The binder covers a long, mostly helical surface of a DUF2742 domain-containing protein from Gordonia alkaliphila. The surface runs from a charged stretch, over a row of alanines, to a hydrophobic patch around a tryptophan. The structures and binding outcomes here are all predictions, with no measured affinities behind them.

Target: MTDPISWEPVRAFVRHRLAGIGPVPDAGSTAWTDLDDDDPQKIASVIRAGERWALEEELRQLDDAKFFAKQAAIDISQALPWAQVAKQIAARNAFYRAHPDLRRKAS

Starting binder, 92 residues: EEEEEELLELLEEYEDIEEQAEAIKKFLKKKLGLSPNDPHVKFQIKFFKKVLKKIKSIDDKEVAKELRKKFLKVFVKVLLKSLREYRRRRRR

Computed backbone of the complex, before any changes:
């Protein structure tokens, strides 16, 4: 599965489909259960729950991605002593500038 | 292993950071089926650009060139490992 869930298109769809419908009870609550099955607030509540799921899924996907990207950045930072490597490269290059007859093909 | 060397060779064809970033996105889509809009891909690309810009700002151009080469090798290895673990842990 490679396509991430996006909340915004779902929010836009729900906003248009539920225009003019005010606050609704939470799907599965007693207040929701007591609504007639034909009451437009009943199906609207379920639709808004679906929108909330899309938001929560997008946020979860962002948290997971951030976690793994942060771990990758840490792994890269720990893979080499980058400051020391840069210093060693600079020192080696300065040495061969001073002694060009000793230069070797090795980098 | 093969994917690491293939991606590294691809990145070494470009000097421009933005062109390299696009090459990574295309490679990940083609080889791993990952959307360029995937937030993990986006975060990794952002990190890639940030580090290369910092390396490019190094005054000693010989140091920058050698450090860039070492970074690309490490980055490719860690990137692919991270993305494989990311895919394995997602559940549907």
């Amino acid at each position: 599965m490679t396509d991430p869930i996006s909340w915004e298109p779902v929010r836009a769809f729900v906003r248009h489909r539920l225009a003019g419908i005010g606050p609704v009870p939470d799907a599965g609550s007693t207040a929701w259960t007591d609504l007639d099955d034909d009451d437009p607030q009943k199906i609207a509540s379920v639709i808004r729950a679906g929108e909330r799921w899309a938001l929560e899924e997008e946020l979860r996907q962002l948290d997971d991605a951030k976690f793994f990207a942060k771990q990758a950045a840490i792994d890269i930072s720990q893979a080499l002593p980058w400051a020391q490597v840069a210093k060693q490269i600079a020192a080696r290059n300065a040495f061969y500038r001073a002694h060009p007859d000793l230069r070797r093909k090795a980098s | 292993e093969e994917e690491e060397e293939e991606l590294l060779e691809l990145l070494e064809e470009y000097e421009d950071i933005e062109e390299q970033a696009e090459a990574i996105k295309k490679f990940l889509k083609k080889k791993l089926g990952l959307s360029p809009n995937d937030p993990h891909v986006k975060f990794q690309i952002k990190f890639f650009k940030k580090v290369l810009k910092k390396i490019k700002s190094i005054d000693d151009k010989e140091v920058a060139k050698e450090l860039r080469k070492k970074f690309l090798k490490v980055f490719v290895k860690v990137l692919l490992k991270s993305l494989r673990e990311y895919r394995r842990r997602r559940r549907r």

From the binder's third helix, Pro39, His40, Phe43 and Phe47 meet the target between Leu62 and Ile76. Its fourth helix runs alongside, reaching from target Arg92 past Trp82 to Phe68. Each variant is built on, and compared with, the working design, the best so far.

Summary for E66D/R89D: a predicted setback, not carried forward. Binder Asp66 keeps the contact with target Ile89 and the salt bridge to Arg92, and Asp89 still touches target Phe68. The contacts do not explain the loss, though a new negative charge near target Asp64 could contribute.

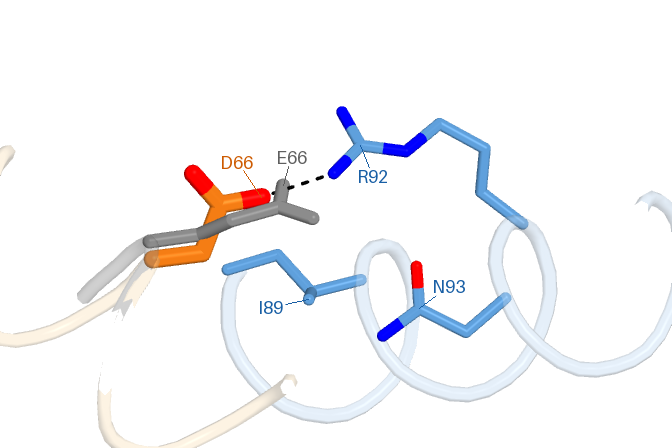
E66D beside target Ile89, Arg92 and Asn93, with the old side chain gray, the new one orange and target residues blue. These views use one predicted model apiece and draw its polar contacts as dashes; the discussion ignores those that don't recur across predictions.

Computed against the working design, F71I/V78L is strongly negative for binding and is dropped. Binder Phe71 spans target Ile76 and Trp82, whereas the smaller Ile71 reaches only the tryptophan. Binder Leu78 keeps target Asp75 and Ile76 but loses Ala72. Thinner hydrophobic packing around Ile76 is a plausible cause.

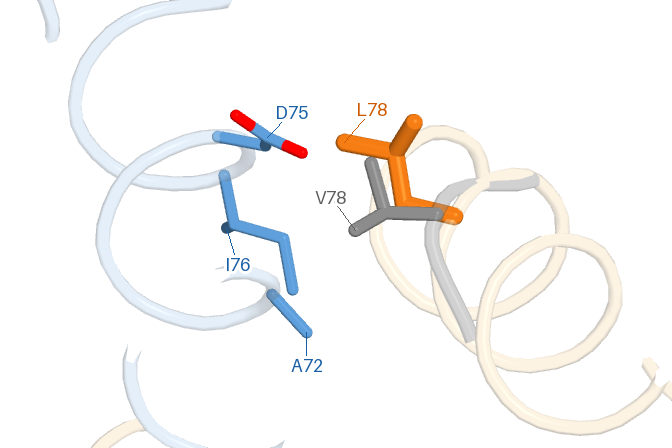
V78L with target Ala72, Asp75 and Ile76.

The short version for L34A/S35N: likely better binding, so this becomes the working design. Binder Leu34 and Ser35, both in a loop, only graze the target's N-terminus. Ala34 makes no lasting contact, while Asn35 hydrogen-bonds to target Asp3 and rests on Pro4. An amide suits this polar edge, but the gain belongs to the pair of substitutions.

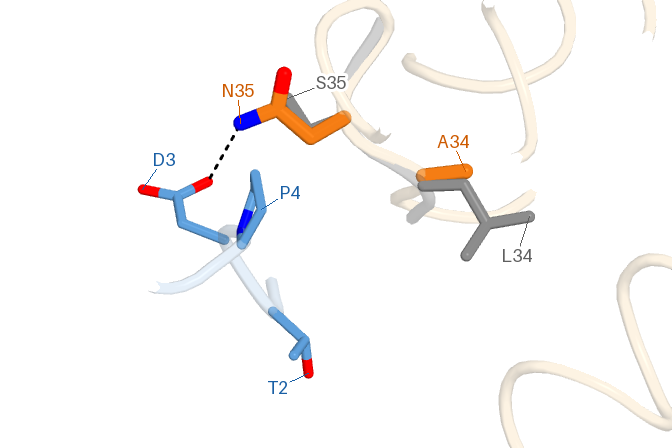
L34A/S35N near target Thr2, Asp3 and Pro4.

Summary for F43K/Q44M: a predicted improvement, and the new working design. Binder Lys43 gives up target Leu62, which binder Pro39 now touches, but keeps Ala65, Lys66 and Ala69. Binder Gln44 hardly reaches the target, whereas Met44 settles on Ala69 and Ala72. A flexible nonpolar chain probably covers these exposed methyl groups better than an amide, though its effect is not isolated.

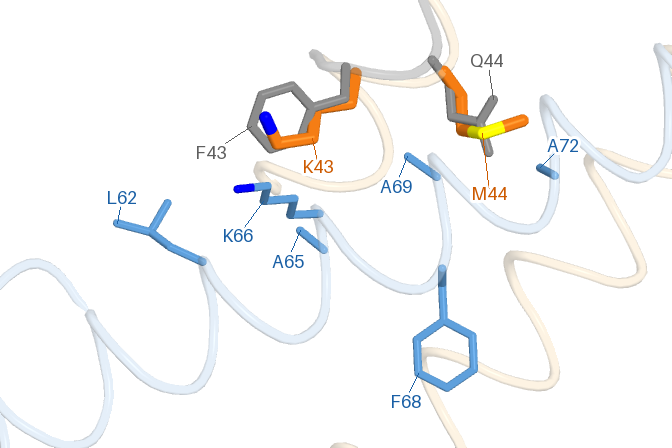
F43K/Q44M along target Leu62, Ala65, Lys66, Ala69 and Ala72.

For K81R/R89K, the computed outcome is flat for binding, and the working design stays. Binder Arg81 turns a faint contact with target Asp75 into a salt bridge. Binder Lys89 preserves the Phe68 packing and the salt bridge to target Asp64 that Arg89 makes by this stage. The added ion pair may gain little because both partners must shed water.

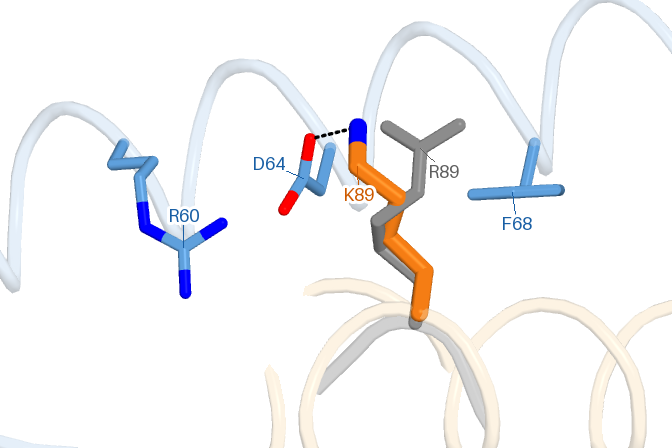
R89K with target Arg60, Asp64 and Phe68.

The short version for N35S/F47I: likely no change, so it is not kept. Binder Ser35 loses the hydrogen bond to target Asp3, and Ile47 shifts from target Ala73 and Ile76 to Ala69 and Ala73. Unless the two effects cancel, that hydrogen bond matters less than its earlier arrival suggests.

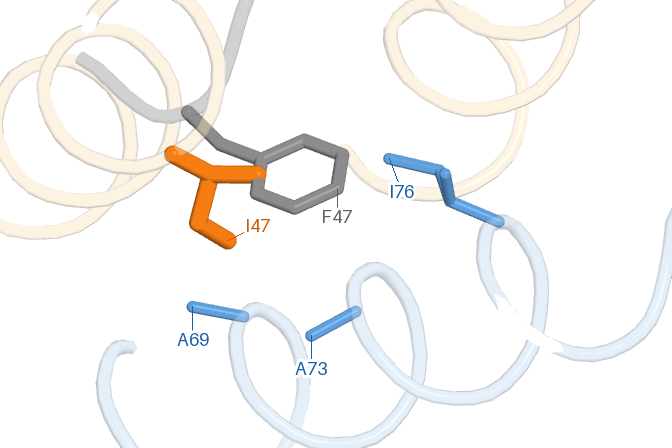
F47I with target Ala69, Ala73 and Ile76.

Summary for K70P/S82T: a predicted setback, and it is discarded. Binder Lys70 lays its long chain across target Leu80, Trp82 and Val85, while Pro70 retains only Trp82. Binder Thr82 touches target Ala72 but lacks the serine's hydrogen bond to the Phe68 backbone. Binder Leu67 also leaves target Trp82 and Ala86, perhaps because proline distorts the helix.

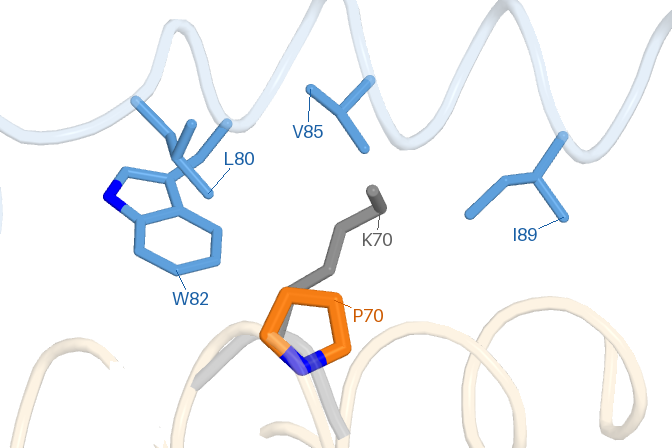
K70P with target Leu80, Trp82, Val85 and Ile89.

Computed against the working design, V63L/K70F is strongly negative for binding and is set aside. Binder position 63 moves from target Ala86, Ile89 and Ala90 to Val85, Gln88 and Ile89, and Phe70 only brushes target Leu80. Binder Asp60 replaces Glu66 as the partner of target Arg92. The bulkier side chains seem to push this end of the helix out of register.

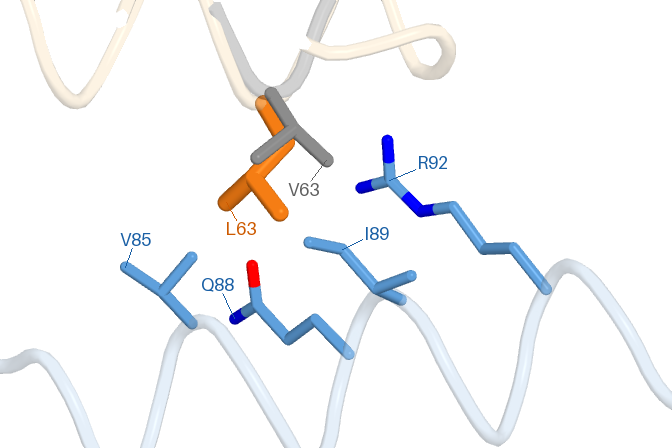
V63L with target Val85, Gln88, Ile89 and Arg92, the old binder laid onto the new pose.

The short version for L67M/R89H: likely no change, leaving the working design in place. Binder Met67 adds target Val85 and Ile89 to the leucine's Trp82 and Ala86, but binder Lys70 loses Trp82. Binder His89 stays on target Phe68 and swaps the Asp64 salt bridge for a hydrogen bond. Both positions appear to accept a replacement that does a similar job.

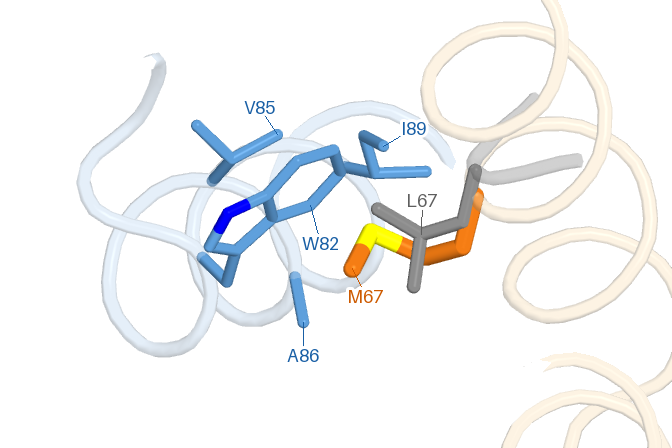
L67M with target Trp82, Val85, Ala86 and Ile89.

Summary for K43F/F47L: a neutral change by prediction, not adopted. Binder Phe43 touches the same target Ala65, Lys66 and Ala69 as the lysine, and Leu47 adds target Ala72 to Ala73 and Ile76. Restoring the phenylalanine at no net cost hints that Met44 supplied the earlier gain, although F47L clouds the comparison.

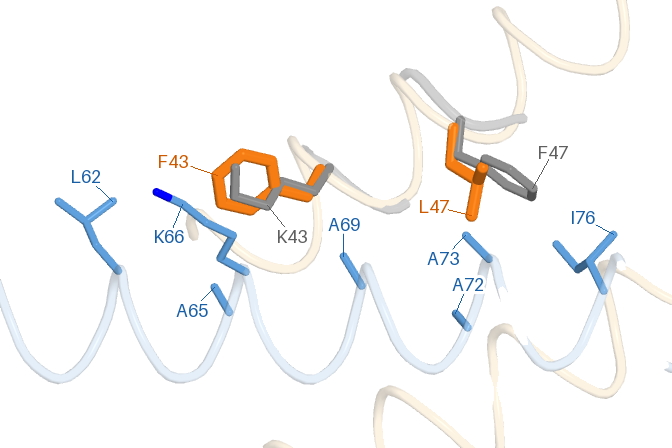
K43F/F47L along target Ala65, Lys66, Ala69, Ala72, Ala73 and Ile76.

For N35V/K70M, the computed outcome is strongly negative for binding, and the pair is dropped. Binder Val35 keeps target Pro4 but cannot hydrogen-bond to Asp3 through its side chain. Binder Met70 matches the lysine on target Leu80, Trp82 and Val85. Farther off, binder Pro39 loses target Gln61 and Ala65, and binder Arg89 its packing against Asp64. Ser35 also lacks the hydrogen bond without evident harm, so the size of this loss is poorly explained.

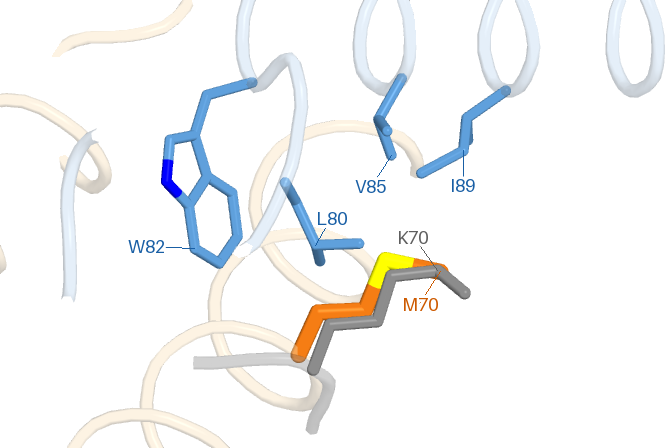
K70M with target Leu80, Trp82, Val85 and Ile89.

The short version for L67A/R90A: likely much worse binding, so it is not kept. Binder Ala67 is too short to fill the leucine's place against target Trp82 and Ala86. In the working design, binder Arg90 forms salt bridges with target Glu57 and Asp64 and lies against Gln61, all of which Ala90 gives up. Weakening both ends of the helix's contact face probably accounts for the drop.

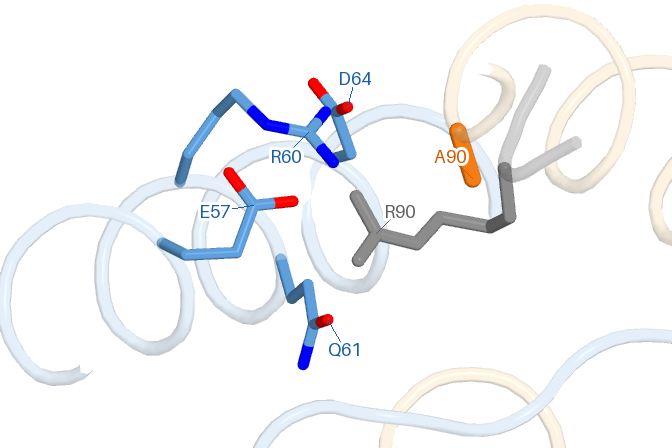
R90A with target Glu57, Arg60, Gln61 and Asp64.

Summary for P39Q/E62Q: a predicted setback, and the working design stands. Binder Pro39 fits against target Gln61, Leu62 and Ala65, while Gln39 holds only Leu62. Binder Gln62 loses the glutamate's hydrogen bond to target Asn93. Either the compact ring or the charged acceptor may be what is missed.

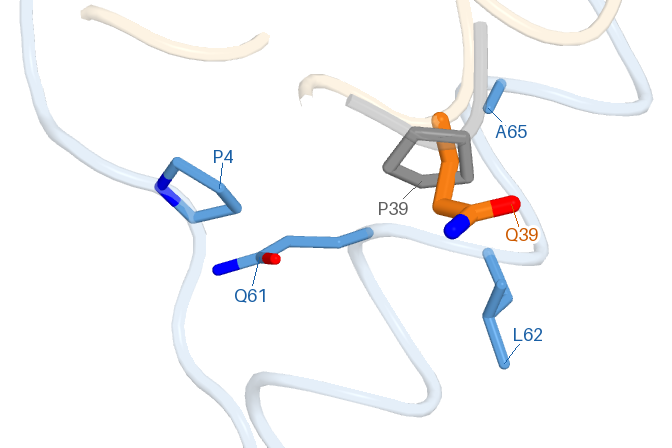
P39Q with target Pro4, Gln61, Leu62 and Ala65.

Computed against the working design, V63E/E85F is strongly negative for binding and is discarded. The complex cannot be modelled reliably, so the new contacts are unknown. Binder Val63 normally sits among target Ala86, Ile89 and Ala90, where a carboxylate would probably be costly to bury. The loss of binder Glu85 beside target Phe68 may contribute too.

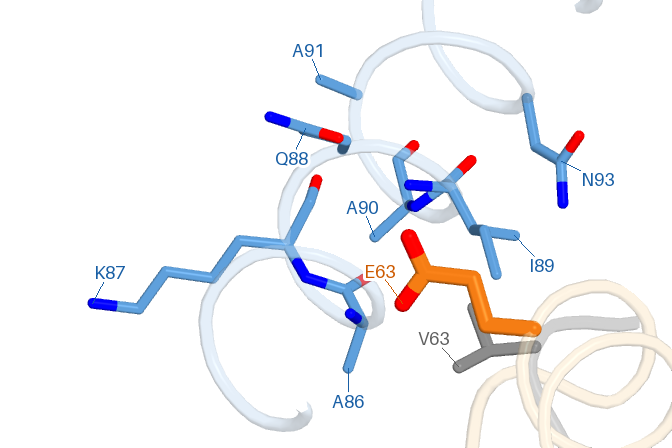
V63E near target Ala86, Ile89, Ala90 and Asn93, the variant laid onto the earlier design's pose.

The short version for P39W/R90L: likely worse binding, and it is set aside. Binder Trp39 keeps target Gln61 and Leu62 but, like glutamine, misses Ala65. Binder Leu90 forfeits the salt bridges to target Glu57 and Asp64 and only skims Thr2. As with alanine, a nonpolar side chain seems a poor match for this acidic spot.

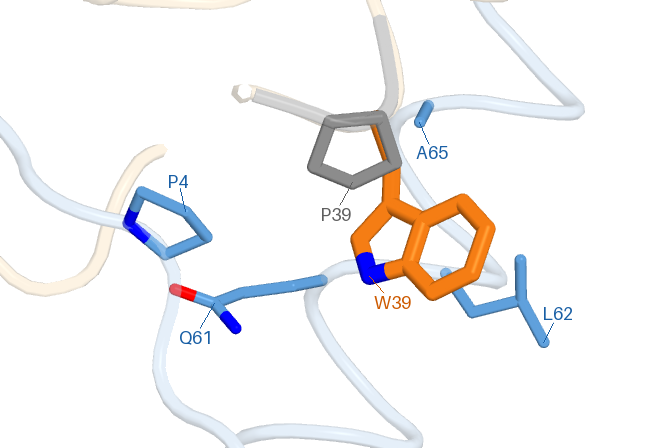
P39W with target Pro4, Gln61, Leu62 and Ala65.

Summary for K43L/V78Y: a neutral change by prediction, not carried forward. Binder Leu43 keeps target Ala65, Lys66 and Ala69, and binder Arg90 gains hydrogen bonds to the backbone of target Thr2 and Asp3. Binder Tyr78 holds target Asp75 and Ile76 but loses Ala72, just as Leu78 does. That points tentatively to F71I as the main cause of the F71I/V78L loss.

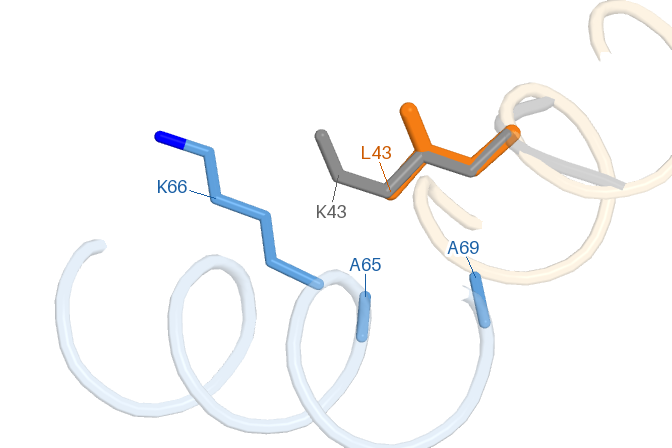
K43L with target Ala65, Lys66 and Ala69.

For K70R/F75N, the computed outcome is negative for binding, and the working design stays. Binder Arg70 keeps target Leu80, Trp82 and Val85, and Asn75 touches target Ile76, which Phe75 now barely reaches. The contacts offer no explanation, but asparagine is a weak helix former and may support the binder's fold less well.

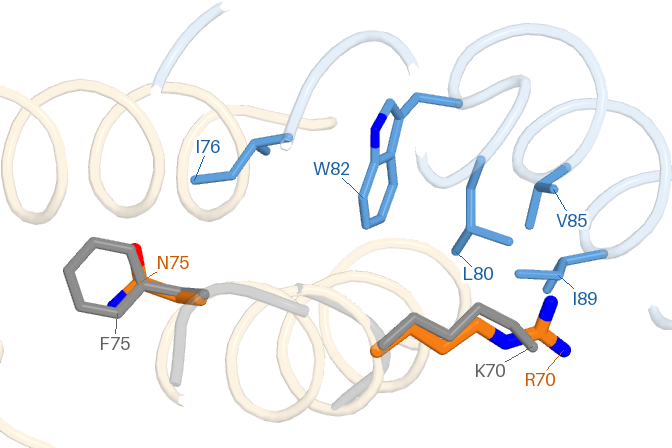
K70R/F75N with target Ile76, Leu80, Trp82, Val85 and Ile89.

The best design carries L34A/S35N/F43K/Q44M. It is predicted to bind far better than the start, with a confidently modelled interface.

Final binder: EEEEEELLELLEEYEDIEEQAEAIKKFLKKKLGANPNDPHVKKMIKFFKKVLKKIKSIDDKEVAKELRKKFLKVFVKVLLKSLREYRRRRRR

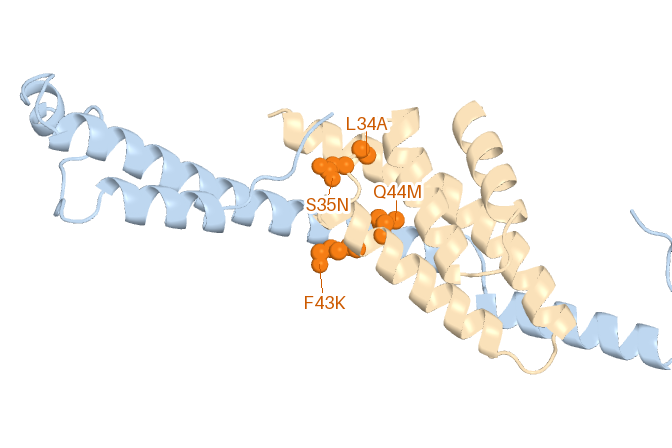
The final complex, with the target pale blue, the binder pale orange and side chains that differ from the start as orange spheres.

The predictions favor close nonpolar packing around target Ile76, Trp82 and Ile89, with the caveat that every substitution comes paired with another. On the binder, that means a compact valine at 63, leucine or methionine at 67, phenylalanine at 71 and the unvaried Val74. Lys70 is worth keeping, since every variant that replaces it fares worse, even with the same local contacts.

Along the target's alanine row, the models favor binder Pro39 and Met44. Position 43 accepts lysine, phenylalanine or leucine, 47 accepts several sizeable hydrophobic side chains, and 78 can take tyrosine. Target Glu57 and Asp64 are best met by binder Arg90, with arginine, lysine or histidine at 89. At the edges, binder Glu62 and Glu66 serve target Asn93 and Arg92, and the loop does well with Ala34 and a small polar residue at 35.

The predictions argue against extra bulk or charge at binder position 63, smaller side chains at 67 or 71, proline within the fourth helix, an acid at 89 and a nonpolar residue at 90.